Nanobody substitutions against a clostridial nuclease

The target is a nuclease from Clostridia: MKDIPLESNIQKDILKYLKSRNDCWFFKAHSGSSYSSKGTPDIIGHYRGLFVGFEVKRPKVGVLSDLQANTIRKINTTGGRAYIVTSVEEVKEILENVG

The starting nanobody, numbered sequentially like the target: EVQLQASGGGLVQAGGSLRLSCAASGRTGIIQAMAWFRQAPGKEREFVTAIRLIGNITSYTDSVKGRFTISRDNAKNTVYLEMNSLKPEDTAVYYCATDVASGYEVSLRESDYDYWGQGTQVTVSS

The predicted pose of the binder on its target:
Amino acid sequence: MKDIPLESNIQKDILKYLKSRNDCWFFKAHSGSSYSSKGTPDIIGHYRGLFVGFEVKRPKVGVLSDLQANTIRKINTTGGRAYIVTSVEEVKEILENVG
Amino acid sequence: EVQLQASGGGLVQAGGSLRLSCAASGRTGIIQAMAWFRQAPGKEREFVTAIRLIGNITSYTDSVKGRFTISRDNAKNTVYLEMNSLKPEDTAVYYCATDVASGYEVSLRESDYDYWGQGTQVTVSS
Repeated sequence: MKDIPLESNIQKDILKYLKSRNDCWFFKAHSGSSYSSKGTPDIIGHYRGLFVGFEVKRPKVGVLSDLQANTIRKINTTGGRAYIVTSVEEVKEILENVG
Repeated sequence: EVQLQASGGGLVQAGGSLRLSCAASGRTGIIQAMAWFRQAPGKEREFVTAIRLIGNITSYTDSVKGRFTISRDNAKNTVYLEMNSLKPEDTAVYYCATDVASGYEVSLRESDYDYWGQGTQVTVSS
């Protein structure tokens, strides 16, 4: 059985990478309350002034809910960018191509 | 808004090959997966293959595995479908589509795809 990293570990690695850059600011969008925005990507912020969200999923086993997909779709169709990612490597690839 | 242009269809004899292209334009930075669907006369549109752009993760319907290959160019705005060992049952209009909210595994459901090309006819004769 292949060892697939936990979502929380993937999130930590992504945040560490983003904090090491000088052209963005991101934070973990975390809420344990009923008034939080439903479907908000796990990590949100800006990259060179552009709103960007990253929804983090485990590779192969992570499930994207309809609510998450609809939120991502809305962000992407209204001027921002939102992506589903499974690793730091995918985040790096995205930021190389966003410009 | 993303525009898709599919091309490369035509008439070919069974056993032959064709290469389809799907070029994306507009706000291509929001595309997360690109897929090919096909619709034979009198049938519902069905999934053929897709590629998740980040990581180049591919999926194929069983009836085309080993015969069809999806790929993309270096600019990542165009996908191709190489179709080999074509059979009369592959006759259909082939549509390309994009999903702006794809997970790790690409969706097989046409309702999850946001932007669609006009389609290109593939006809395979005996």

Every structure and binding outcome described here comes from computational prediction, and none has been measured.

Mutant 1. Gly55Arg, in CDR2, is a better predicted binder than the starting design. The glycine only grazes target Glu93, whereas the arginine lies against target Glu90 and makes a backbone hydrogen bond with Glu93. A long, positive side chain plausibly suits this acidic helix, and the gain comes even though binder Arg27 loses its hydrogen bond to the backbone of target Asn76. This mutant becomes the running best.

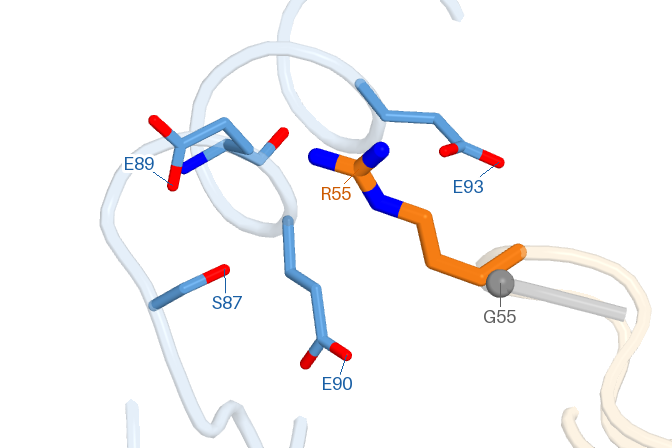
Gly55Arg beside target Ser87, Glu89, Glu90 and Glu93, with the old residue in gray, the new one in orange and target residues in blue. Dashes in these pictures mark polar contacts in a single prediction; some don't hold up in repeat predictions, and the text doesn't count them.

Mutant 2. Val100Ile, in CDR3, outperforms the running best in silico. Both residues rest against target Arg73 and make a backbone hydrogen bond with target Asn76, so their own contacts do not explain the difference. The extra carbon may cover the aliphatic stem of Arg73 more fully. Elsewhere, binder Arg27 regains its bond to the Asn76 backbone. The substitution is carried forward with Arg55.

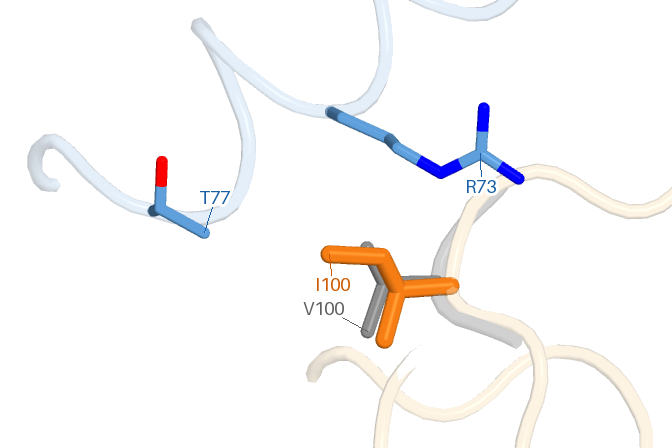
Val100Ile with target Arg73 and Thr77.

Mutant 3. With Ile54Val, in CDR2, computed binding goes down. Valine touches the same target residues as isoleucine, Glu90 and Ile94, but is one carbon smaller and probably fills the space against the helix less well. The running best keeps Ile54.

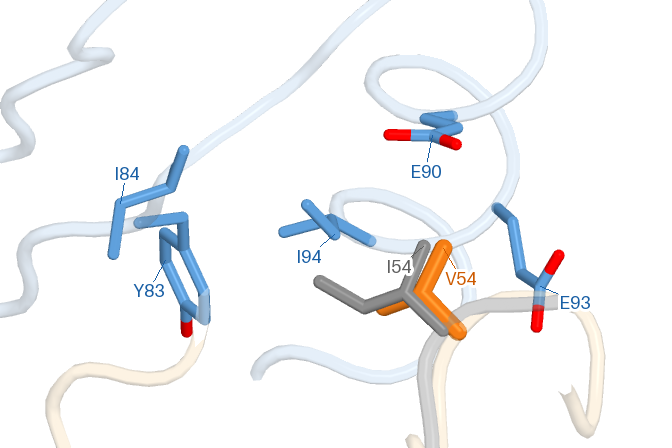
Ile54Val among target Tyr83, Glu90, Glu93 and Ile94.

Mutant 4. Gln32Leu/Ile100Thr is a far poorer predicted binder than the running best. In CDR1, Leu32 leans on target Tyr83 but cannot make the glutamine's hydrogen bond to the backbone of target Ala82. Thr100 keeps the backbone bond with target Asn76 and gives up the packing against target Arg73. Binder Asp99 also loses its salt bridge to Arg73, and binder Ala101 loses its packing against target Ala69 and Ile72. A new salt bridge from binder Arg72 to target Glu93 does not compensate. Either substitution could be responsible, and neither is kept.

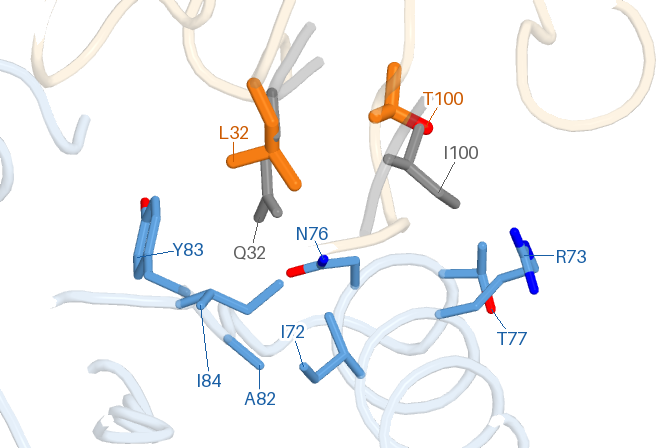
Gln32Leu/Ile100Thr with target Ile72, Arg73, Asn76, Ala82 and Tyr83.

Mutant 5. Ile30Tyr, in CDR1, is expected to reduce affinity sharply. Tyrosine sits against target Asn76 and Arg81 just as isoleucine does, so the contacts leave the drop unexplained. The site may suit a compact, branched side chain better than a long aromatic one. Ile30 stays.

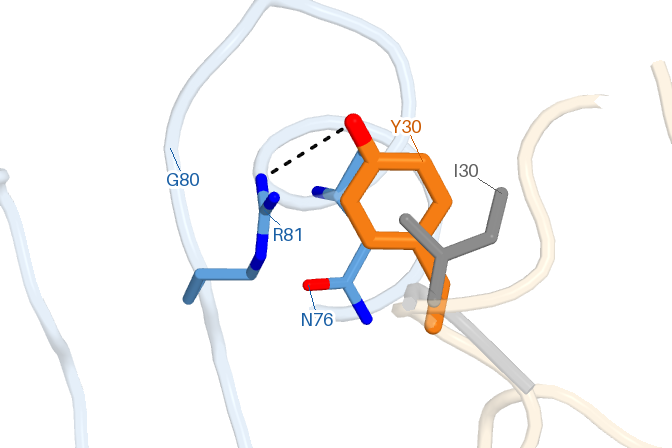
Ile30Tyr next to target Asn76, Gly80 and Arg81.

Mutant 6. Tyr104Phe, in CDR3, underperforms the running best in silico by a wide margin. Tyrosine lies against target Pro59, Lys60 and Thr86, all in loops. Phenylalanine keeps Thr86 but trades the others for target Lys57 and Gly62. Only the hydroxyl is removed, which suggests that it helps set the ring's position, although no hydrogen bond is seen for it. Tyr104 is retained.

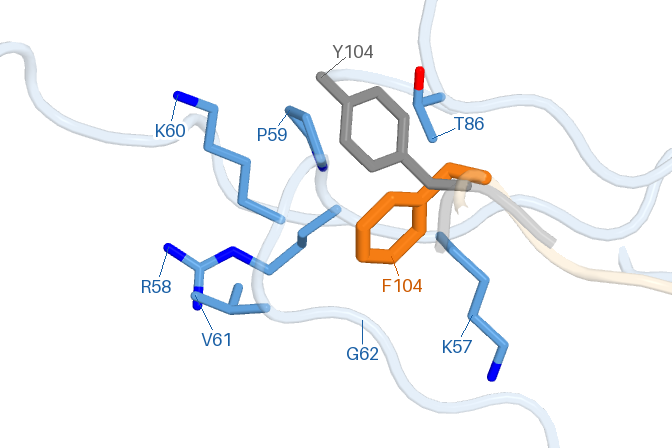
Tyr104Phe with target Lys57, Pro59, Lys60, Gly62 and Thr86.

Mutant 7. Asp99Tyr, in CDR3, sends computed binding far down. The aspartate forms a salt bridge with target Arg73, while the tyrosine hardly reaches that residue. A charge pair is given up for a bulky ring that finds no firm packing in return, a likely source of the penalty. The running best is unchanged.

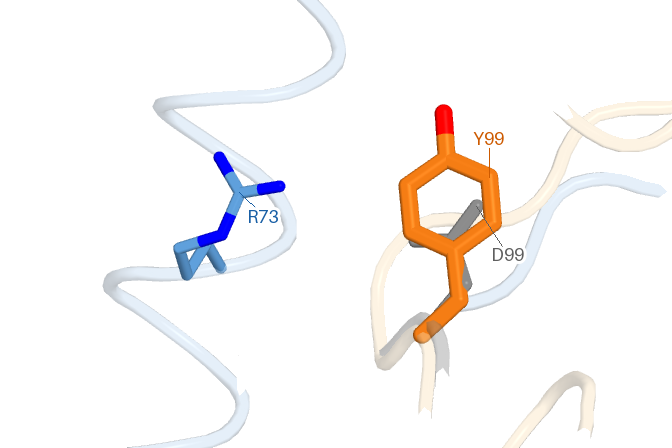
Asp99Tyr beside target Arg73.

Mutant 8. Arg52Lys, in CDR2, is a much poorer predicted binder. Arginine pairs with target Glu90 and donates a hydrogen bond to the backbone of target Ile84. Lysine holds no lasting contact with the target, and new packing between binder Ile54 and target Glu93 does not make up for it. Positive charge alone appears insufficient: the reach and multiple donors of the guanidinium group probably matter. Arg52 stays.

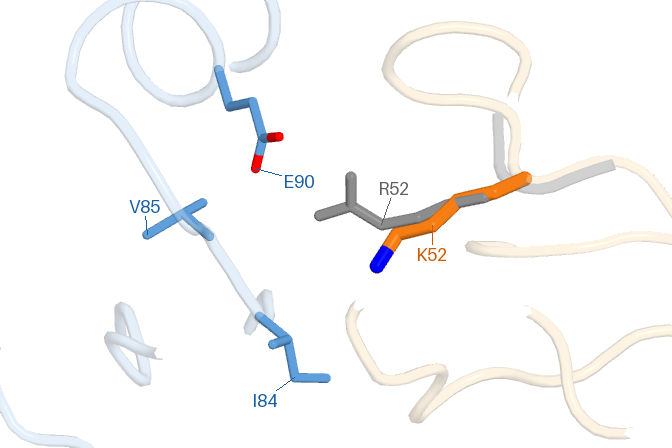
Arg52Lys with target Ile84, Val85 and Glu90.

Mutant 9. Ala101Gly, in CDR3, is expected to reduce affinity greatly. The alanine nestles against Ala69, Ile72 and Arg73 on a target helix. Glycine only skims these, along with target Leu64 and Ile84. Binder Tyr104 also shifts, leaving target Pro59 for Gly62 and Ile84. Removing the methyl probably empties a small hydrophobic niche and loosens the loop, and the substitution is dropped.

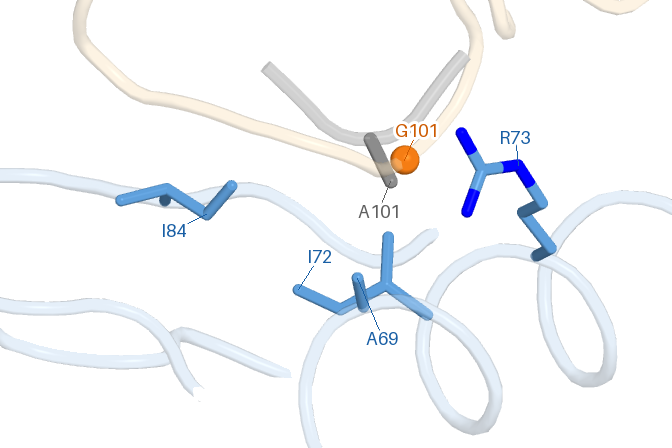
Ala101Gly among target Ala69, Ile72, Arg73 and Ile84.

Mutant 10. Ala101Phe heavily underperforms the running best in silico. Where alanine fits against target Ala69, Ile72 and Arg73, the phenylalanine mutant yields no reliable bound arrangement, so its contacts cannot be read. The ring is presumably too large for the space, despite being hydrophobic. Ala101 is kept.

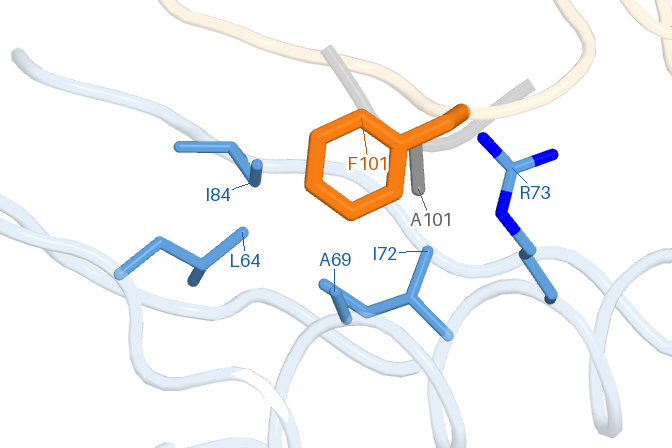
Ala101Phe with target Leu64, Ala69, Ile72, Arg73 and Ile84.

Mutant 11. With Asp99Trp, computed binding falls steeply. The salt bridge to target Arg73 gives way to a glancing contact, as it does with tyrosine. Aromatic rings can stack on arginine, but neither ring appears to do so from this position. The tryptophan is not carried forward.

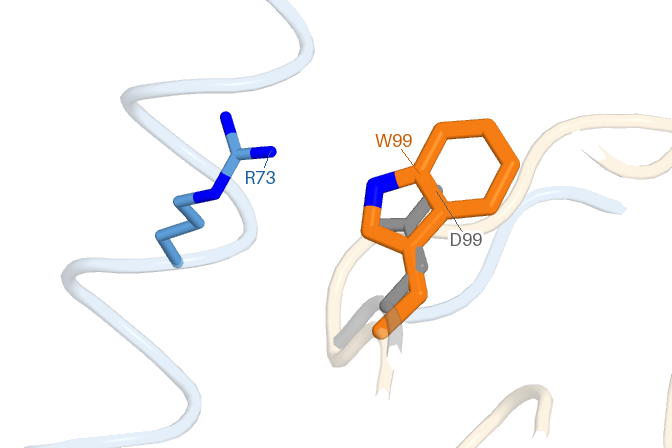
Asp99Trp beside target Arg73.

Mutant 12. Gln32Asn is a far poorer predicted binder than the running best. Glutamine hydrogen-bonds to the backbone of Ala82 in a target strand, whereas asparagine makes no persistent contact. The amide is the same but sits on a side chain one methylene shorter, so it likely cannot reach the strand. Gln32 remains.

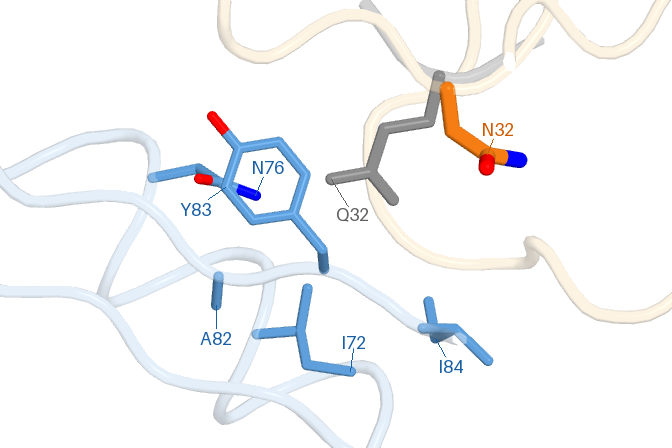
Gln32Asn near target Ile72, Asn76, Ala82, Tyr83 and Ile84.

Mutant 13. For Ala101Glu, a large reduction in affinity is expected. The alanine's fit against the target helix gives way to a complex too uncertain to interpret. Nearby target Arg73 might seem a partner for glutamate, but a longer, charged group is probably hard to accommodate beside target Ala69 and Ile72. Together with glycine and phenylalanine, this points to a niche about the size of a methyl. The running best keeps its alanine.

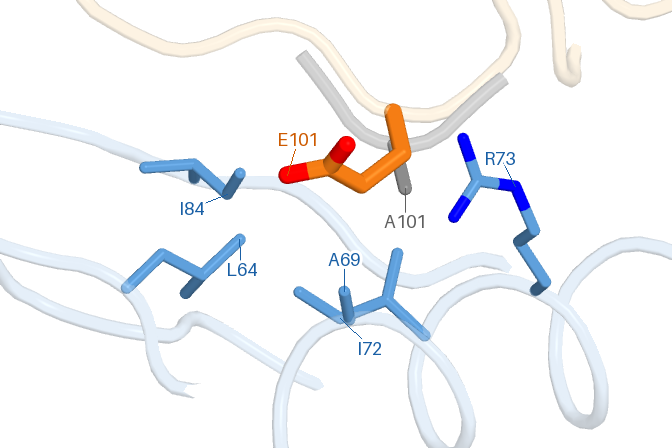
Ala101Glu among target Leu64, Ala69, Ile72, Arg73 and Ile84.

Mutant 14. Asp99Gln/Ser102Val, both in CDR3, is expected to enhance affinity. Gln99 gives up the salt bridge to target Arg73 and has no stable target contact. Ser102 brushes target Ile84, and Val102 brushes both Ile84 and Leu64. In CDR1, binder Arg27 gains a hydrogen bond to the backbone of target Thr77, and binder Gly29 gains a backbone hydrogen bond with target Arg81. Binder Ala101 loses its packing against Arg73. Valine may suit its hydrophobic neighbours, or the binder may settle differently, but neither substitution can be credited alone. The Asp99 salt bridge is dispensable in this combination, so bulk may have contributed to the tyrosine and tryptophan results. Both substitutions join the running best.

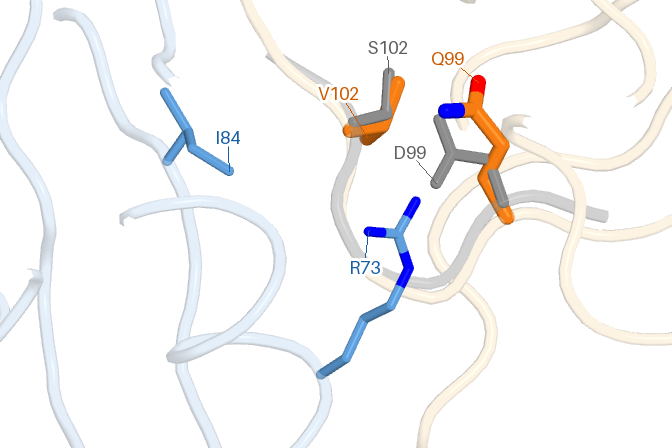
Asp99Gln/Ser102Val with target Arg73 and Ile84.

Mutant 15. Gly103Ile/Asp112Val, both in CDR3, strongly underperforms the new running best in silico. Ile103 presses against target Leu64 and Ile84, which glycine only grazes, while Val112 loses the aspartate's backbone hydrogen bond with target Arg73 and scarcely touches it. Binder Ala101 regains Arg73, but binder Tyr104 leaves target Pro59, and binder Arg55 loses the salt bridge it makes with target Glu90 in the running best. The added packing may come at the price of a distorted loop, though the two effects cannot be separated. Neither substitution is kept.

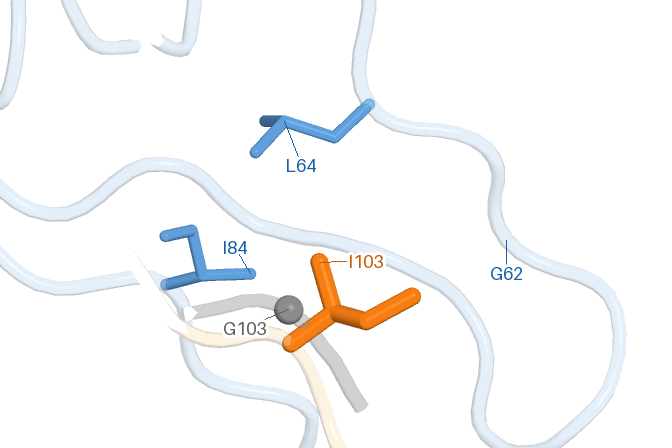
Gly103Ile beside target Gly62, Leu64 and Ile84.

Mutant 16. With Gln32Ile/Val102Leu, computed binding goes down sharply. Ile32 replaces the hydrogen bond to the backbone of target Ala82 with a faint touch. Leu102, like valine, only skims target Leu64 and Ile84, and binder Ala101 again meets target Arg73. The missing hydrogen bond is the likelier cause, since the leucine and asparagine mutants at position 32 also lack it, but Leu102 may contribute. The running best stands.

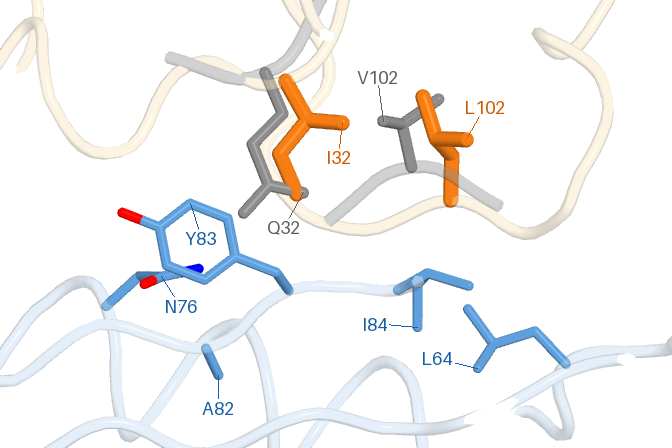
Gln32Ile/Val102Leu with target Leu64, Asn76, Ala82, Tyr83 and Ile84.

Mutant 17. Ile54Val/Gly103Leu is a much poorer predicted binder. Val54 retains the contacts with target Glu90 and Ile94. Leu103 rests on target Lys57 and Leu64, where glycine lightly touches Leu64 and Ile84. Binder Arg55 switches its salt bridge from target Glu90 to Glu93, and binder Ala101 loses its packing against target Ala69. Ile54Val alone costs less, on an earlier background, which suggests that bulk at position 103 adds to the penalty. Both substitutions are dropped.

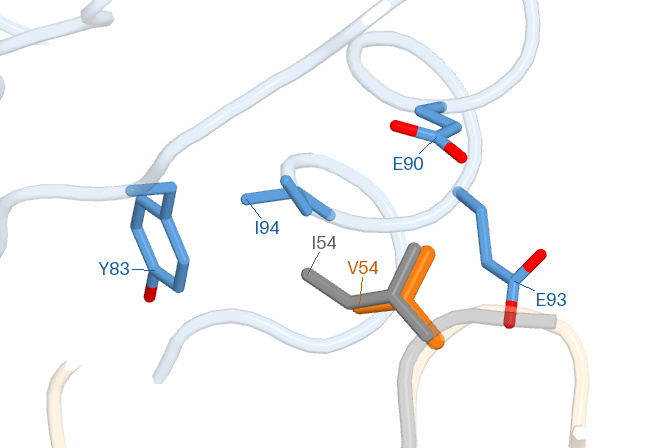
Ile54Val with target Tyr83, Glu90, Glu93 and Ile94.

The overall best is mutant 14, which carries Gly55Arg/Asp99Gln/Val100Ile/Ser102Val. It is a far better predicted binder than the starting design, and its interface is modelled with confidence.

Its sequence: EVQLQASGGGLVQAGGSLRLSCAASGRTGIIQAMAWFRQAPGKEREFVTAIRLIRNITSYTDSVKGRFTISRDNAKNTVYLEMNSLKPEDTAVYYCATQIAVGYEVSLRESDYDYWGQGTQVTVSS

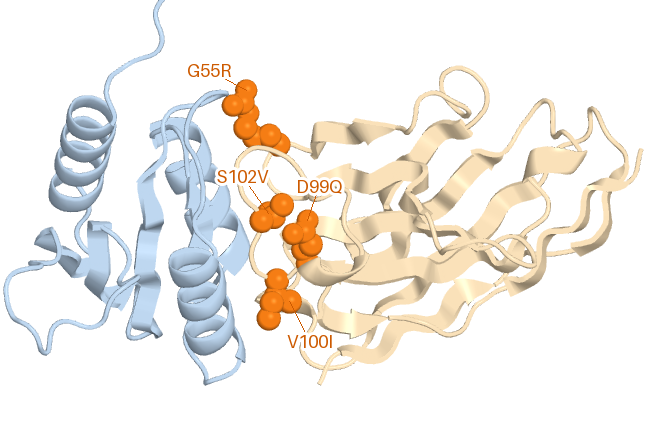
The whole final complex, with the target in pale blue, the binder in pale orange and the side chains that differ from the start as orange spheres.

Against the target's acidic helix, the predictions favor arginines at binder positions 52 and 55, both paired with target Glu90, and isoleucine at 54 against target Glu90 and Ile94. In CDR1 they favor a compact aliphatic residue at 30 and glutamine at 32, long enough to hydrogen-bond to the backbone of target Ala82. Binder Arg27 and Gly29 add hydrogen bonds but are not varied.

In CDR3 the predictions favor isoleucine at 100 against target Arg73, alanine at 101 against target Ala69 and Ile72, and tyrosine at 104 against target Pro59, Lys60 and Thr86. Binder Gln99 and Val102 are supported only as a pair. Binder Asp112 and Asp114 engage target Arg73, though neither is tested alone.

The changes to avoid, by these predictions, are aromatic rings at binder positions 30 and 99, a smaller, bulkier or charged residue at 101, and probably large side chains at 103. Conservative substitutions also deserve caution: lysine at 52, asparagine at 32, valine at 54 and phenylalanine at 104 all lower computed binding.